Interviewer: The target is the dinitrogenase iron-molybdenum cofactor biosynthesis protein.

Target sequence: MRVCVATSGSGGMKDYVSPVFGRCPTFTVIDLEGSRIKNVTVMQNFASMLGGAGIQATQMIANSGCNVVIAGSFGPNSSQILSMTRMDVRLYPPMPVENAIDLFNRGMLQPIFAMPISPYYVR

Starting binder sequence: SEEERDRHFAFVFKIMANPELYEAFNQFIAVFSKVIKAGGRASPSLRREYRRRKEAVIAAAKKHNFDVEKFERLVEYMARNN

Designer: All the structures and outcomes here are model predictions, untested by experiment.

Interviewer: What does Ile58→Val do in the binder?

Designer: Predicted binding is essentially unchanged. Neither side chain makes steady contact with the target from this spot in helix 3, and the starting design remains the incumbent, the best so far.

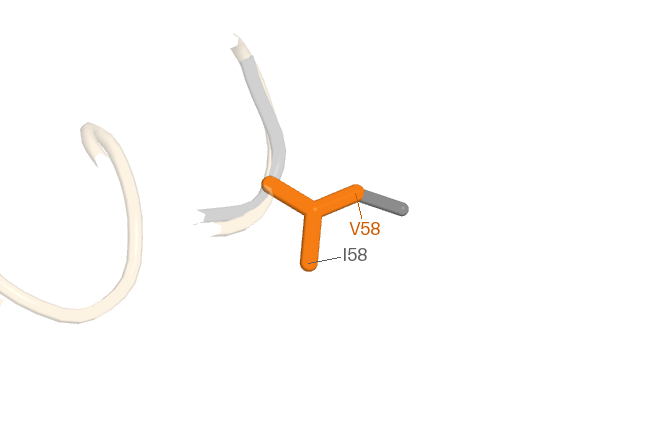
Ile58→Val, with the old side chain gray and the new one orange; target residues, blue in these close-ups, are too distant to appear. Here and below, any dashes link polar atoms that lie close in one sampled model; the text follows the consensus of the predictions, so the two can differ.

Interviewer: And Phe25→Val, in helix 2?

Designer: Predicted binding is sharply reduced. The binder's Phe25 rests against target Phe46, whereas the valine variant cannot be placed reliably on the target. Valine is probably too short to stand in for the ring.

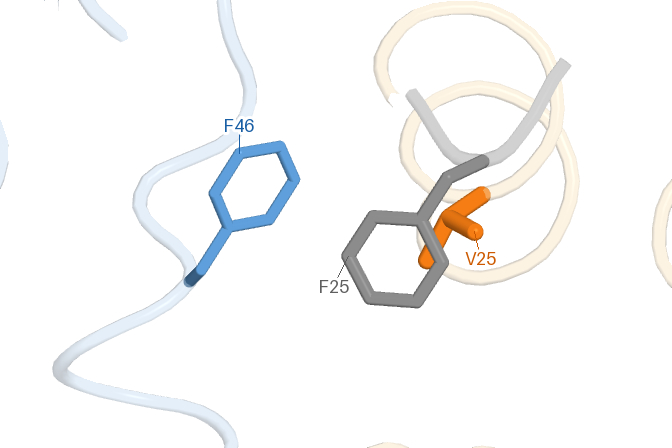
Phe25→Val beside target Phe46, with the variant laid onto the incumbent's pose.

Interviewer: What about Tyr22→Gln, on the same helix?

Designer: The modelled interface deteriorates badly. Tyrosine lies against target Met43 and Phe46, while glutamine holds no steady contact. The binder's Phe13 also loses target Met60, and its Asn26 stops packing on Phe46, suggesting that the ring supports the surrounding fit.

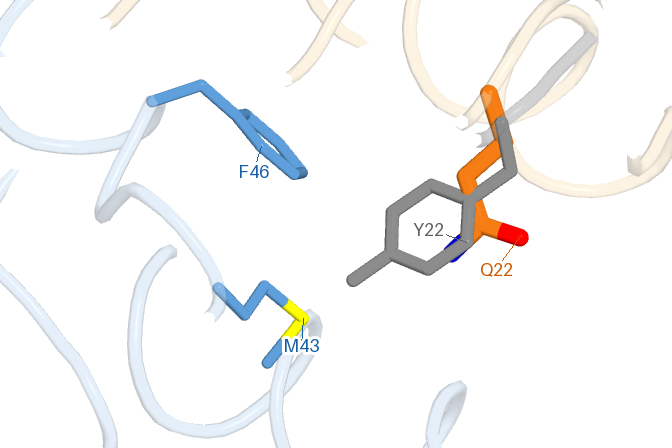
Tyr22→Gln with target Met43 and Phe46.

Interviewer: How does Arg5→Tyr fare in helix 1?

Designer: It leaves predicted binding about level. Arginine only grazes target Leu50, Gly51, Gly52 and Gln56. Tyrosine settles against Leu50, Gly52 and Gln56, but the binder's Leu74 loses Leu50, perhaps cancelling the gain. Arginine stays.

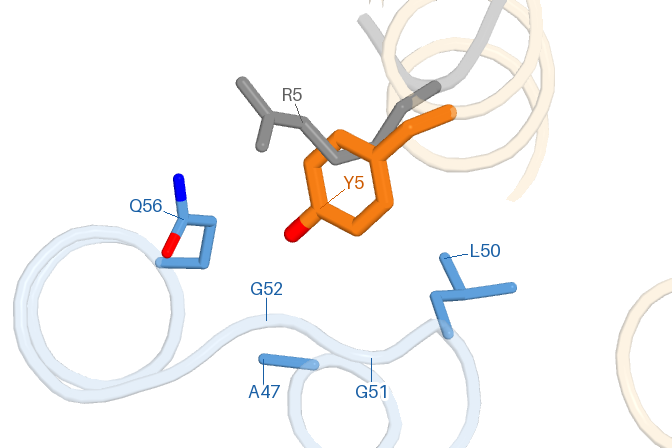
Arg5→Tyr near target Leu50, Gly51, Gly52 and Gln56.

Interviewer: What happens with Ile29→Val, in helix 2?

Designer: Predicted binding is improved. Valine keeps isoleucine's contacts with target Gln44 and Phe46 and adds Met49. Losing a methyl group may let the helix sit more snugly. This variant becomes the incumbent.

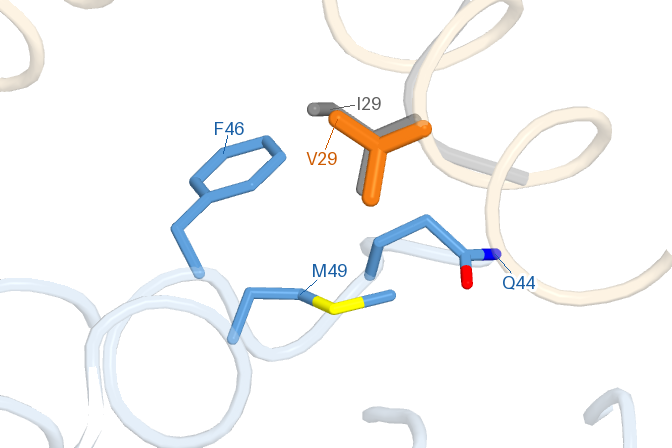
Ile29→Val with target Gln44, Phe46 and Met49.

Interviewer: With Val29 in place, what does Phe9→Tyr do in helix 1?

Designer: The modelled interface deteriorates greatly. Phenylalanine touches target Phe46, Ala47, Leu50, Gly52 and Gln56. Tyrosine hydrogen-bonds to the backbone of Ala47 and Gly52 but no longer packs on Phe46 or Gly52, and the binder's Tyr77 loses its hydrogen bond to the Leu50 backbone. Accommodating the hydroxyl may cost more than the new bonds repay.

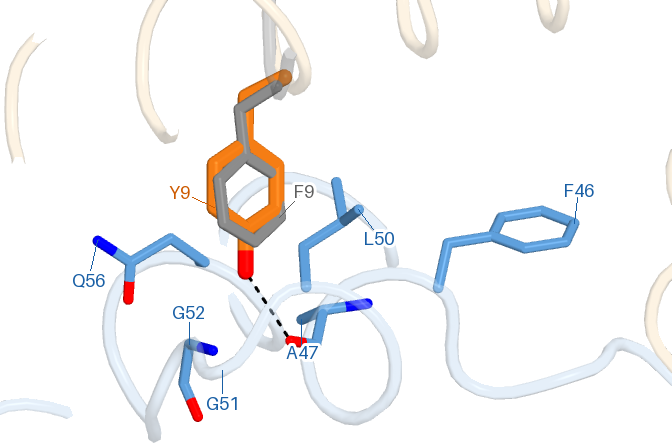
Phe9→Tyr among target Phe46, Ala47, Leu50, Gly52 and Gln56.

Interviewer: And Phe9→Val?

Designer: Predicted binding is again much reduced. Of the ring's target partners, valine keeps only Leu50, and the binder's Leu74 loses its contact with that residue. The short side chain seems unable to span the site.

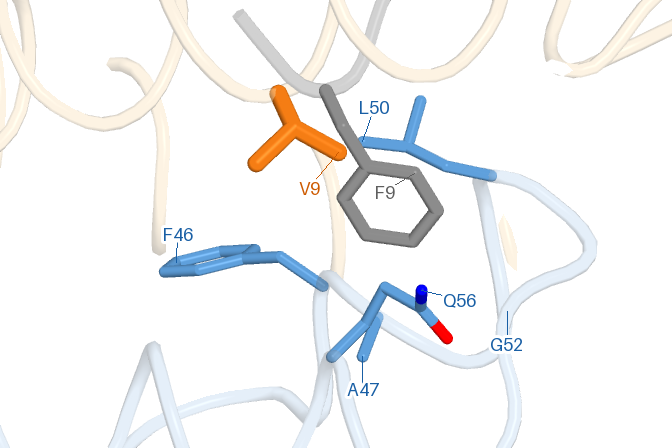
Phe9→Val near target Ala47, Leu50 and Gln56.

Interviewer: What about Phe9→Ile?

Designer: That also brings a large drop in predicted binding. Isoleucine reaches target Leu50 and Gln56 but misses Phe46, Ala47 and Gly52. Like valine, it branches next to the backbone, so shape and reach probably matter as well as hydrophobicity.

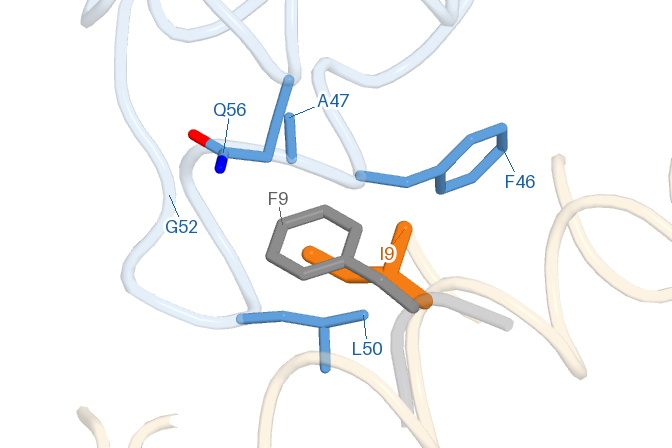
Phe9→Ile near target Ala47, Leu50 and Gln56.

Interviewer: How does Val12→Pro turn out?

Designer: The modelled interface deteriorates severely. Valine contacts target Phe46, but with proline no trustworthy bound arrangement emerges. Proline lacks the backbone NH needed for helical hydrogen bonding and likely distorts helix 1.

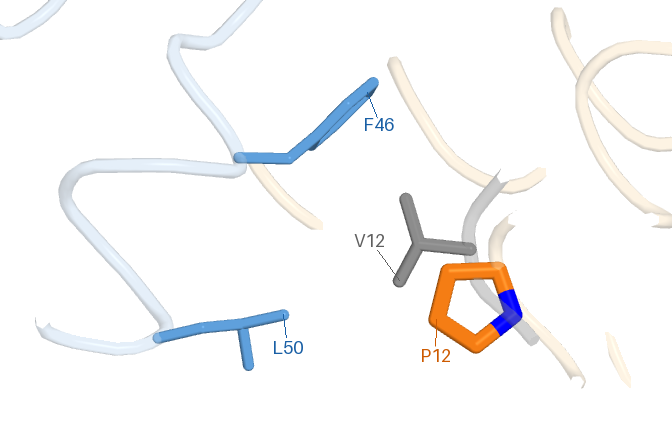
Val12→Pro near target Phe46 and Leu50, superimposed on the incumbent's pose.

Interviewer: And Val12→Leu?

Designer: Predicted binding barely moves. Leucine keeps target Phe46 and adds Leu50, while the binder's Met16 loses Phe46 and its Tyr77 loses the bond to the Leu50 backbone. That looks like an even trade, and Val12 stays.

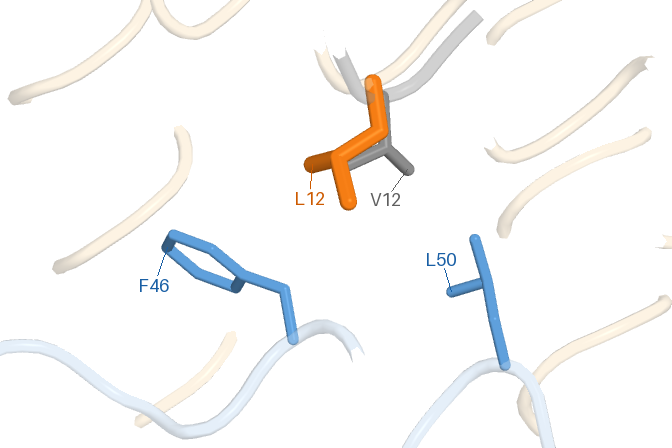
Val12→Leu with target Phe46 and Leu50.

Interviewer: What does Leu74→Met do in helix 4?

Designer: The modelled interface improves. Both side chains contact target Leu50, and the binder's Tyr77 loses its hydrogen bond there, so the contacts don't explain the gain. Flexible methionine may simply fit better. Met74 joins Val29 in the incumbent.

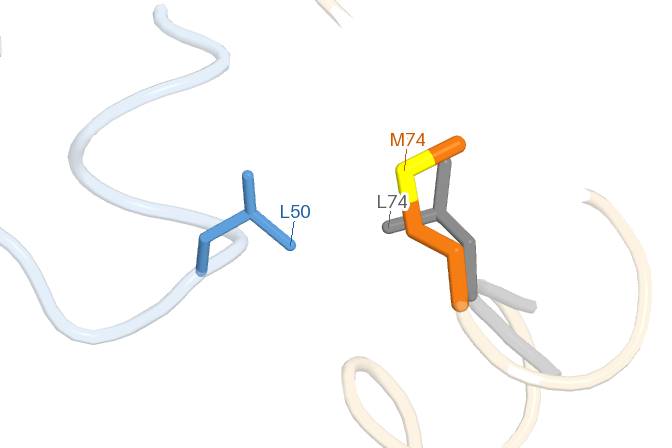
Leu74→Met beside target Leu50.

Interviewer: What about Asn26→Phe, in helix 2?

Designer: Predicted binding falls steeply. Asparagine hydrogen-bonds to the backbone of target Val42 and Gln44, in a strand, and leans on Phe46. With phenylalanine, the binder's placement becomes uncertain. The ring cannot make those bonds and may crowd the strand.

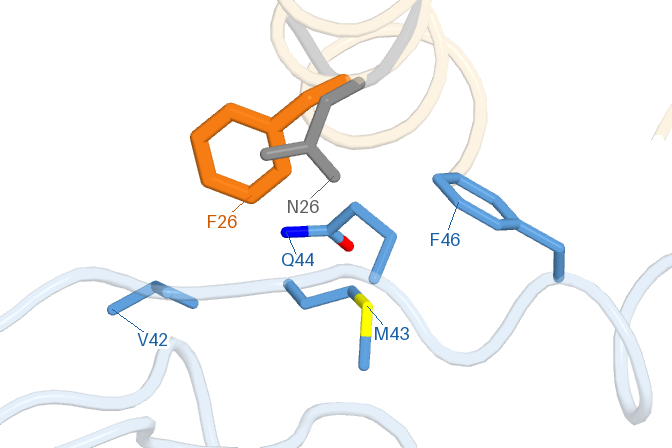
Asn26→Phe by target Val42, Gln44 and Phe46, overlaid on the incumbent's pose.

Interviewer: And Tyr77→Trp, in helix 4?

Designer: Predicted binding is about the same. Tryptophan packs on target Leu50 as tyrosine does and adds a hydrogen bond to its backbone, while the binder's Arg5 loses contact with Leu50. The larger ring fits, but Tyr77 stays.

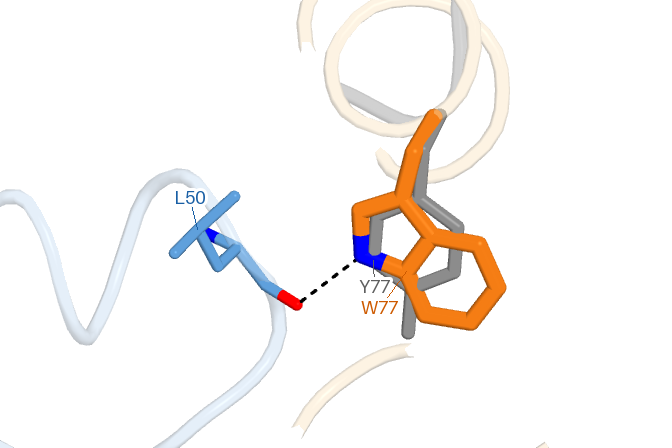
Tyr77→Trp beside target Leu50.

Interviewer: How about its neighbour, with Met78→Leu?

Designer: Here predicted binding is reduced. Leucine keeps methionine's contacts with target Met49 and Leu50, and the binder's Tyr77 even regains its hydrogen bond. The contacts don't account for the loss, though a branched side chain may fit less comfortably.

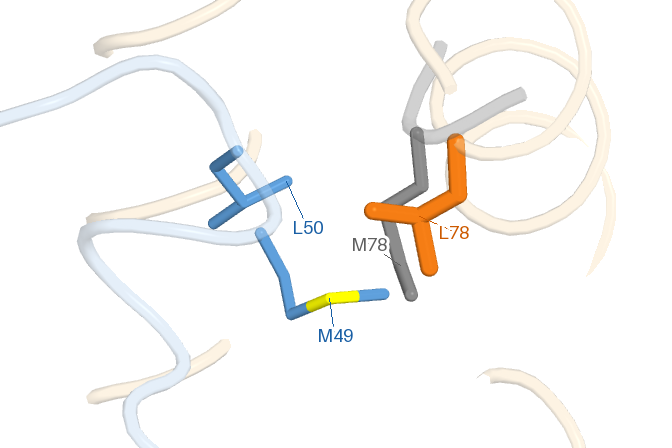
Met78→Leu with target Met49 and Leu50.

Interviewer: What comes of Tyr77→Met?

Designer: The modelled interface deteriorates. Methionine only brushes target Leu50, which tyrosine packs against. The binder's Phe9 picks up target Phe46 and Gly52, but that apparently doesn't make up for losing the broad ring.

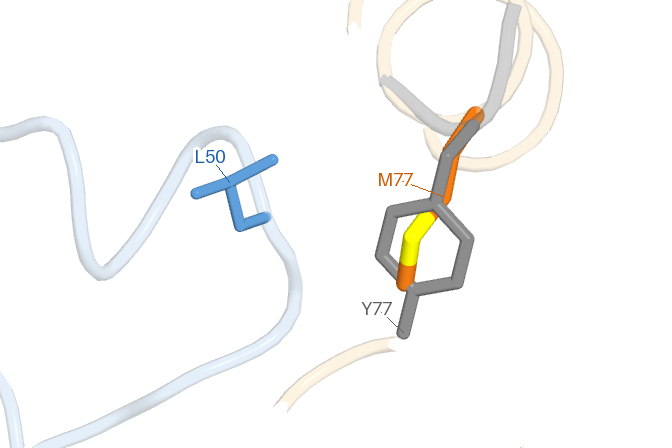
Tyr77→Met beside target Leu50.

Interviewer: And Tyr77→Phe?

Designer: Predicted binding is effectively unchanged. Phenylalanine preserves the packing on target Leu50 without a hydroxyl. Together with the tryptophan and methionine variants, this suggests that the ring matters more than a hydrogen bond. The incumbent keeps tyrosine.

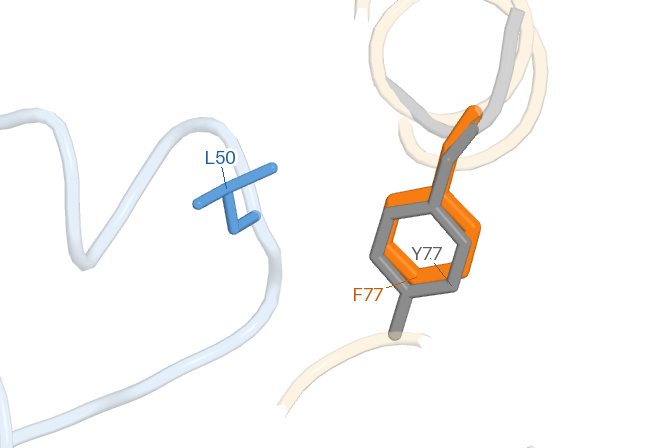
Tyr77→Phe beside target Leu50.

Interviewer: Back in helix 1, what does Arg5→Ser do?

Designer: It greatly reduces predicted binding. In the incumbent, arginine lies against target Leu50, while the serine variant has no dependable bound position. Since tyrosine is tolerated here, the need is probably for reach and bulk more than charge.

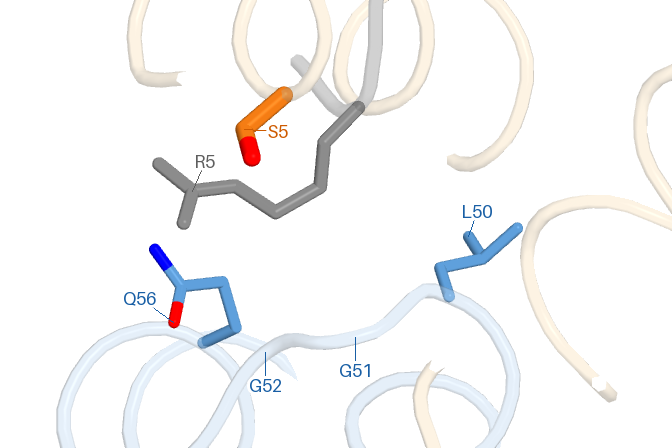
Arg5→Ser near target Leu50, Gly51, Gly52 and Gln56, laid onto the incumbent's pose.

Interviewer: What about Phe9→Met?

Designer: Predicted binding is improved. Methionine keeps the contacts that phenylalanine now makes with target Ala47, Leu50 and Gln56, and the binder's Arg5 gains Gln56. Long and unbranched, it plausibly reaches where valine and isoleucine cannot, with no hydroxyl to accommodate. Met9 is carried forward.

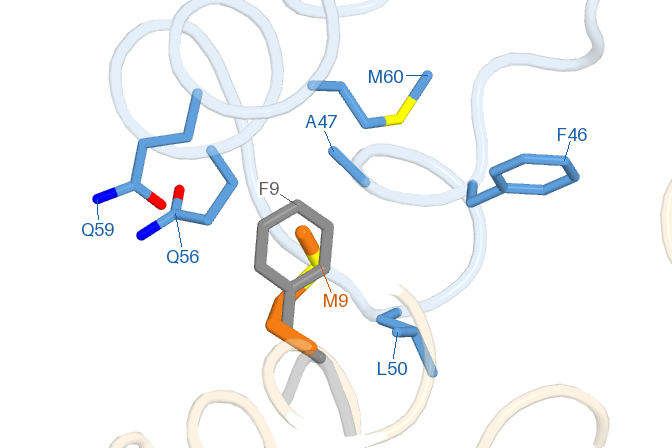
Phe9→Met with target Ala47, Leu50 and Gln56.

Interviewer: Which design is best overall?

Designer: The one combining Phe9→Met + Ile29→Val + Leu74→Met. Its predicted binding is greatly improved over the start, and its interface is modelled with confidence.

Final binder sequence: SEEERDRHMAFVFKIMANPELYEAFNQFVAVFSKVIKAGGRASPSLRREYRRRKEAVIAAAKKHNFDVEKFERMVEYMARNN

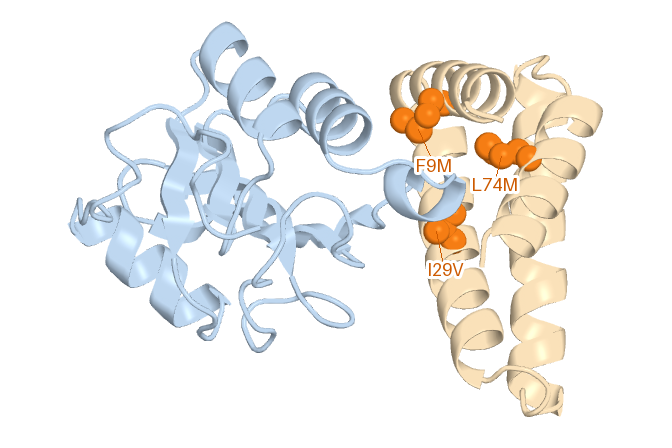
The final complex, with the target pale blue, the binder pale orange and the side chains that differ from the start as orange spheres.

Interviewer: So what does this target want from a binder?

Designer: The predictions favor close, mostly nonpolar packing around target Phe46 and Leu50. Around Phe46, they favor rings at binder positions 22 and 25, valine over isoleucine at 29, and valine or leucine at 12. Asn26 adds hydrogen bonds to the neighbouring target strand.

Around Leu50, they favor methionine at binder positions 9, 74 and 78, an aromatic ring at 77, and a large side chain such as arginine or tyrosine at 5. The binder's His8, Phe13, Met16, Ala30, Phe32 and Asn82 also touch the target, but their preferences remain unexplored.

The predictions argue against proline at 12, serine at 5, phenylalanine at 26, leucine at 78, and tyrosine, valine or isoleucine at 9, as well as giving up the rings at 22, 25 or 77. Extra hydrogen bonds at 9 or 77 bring no predicted gain, so side-chain fit appears to be the better guide there.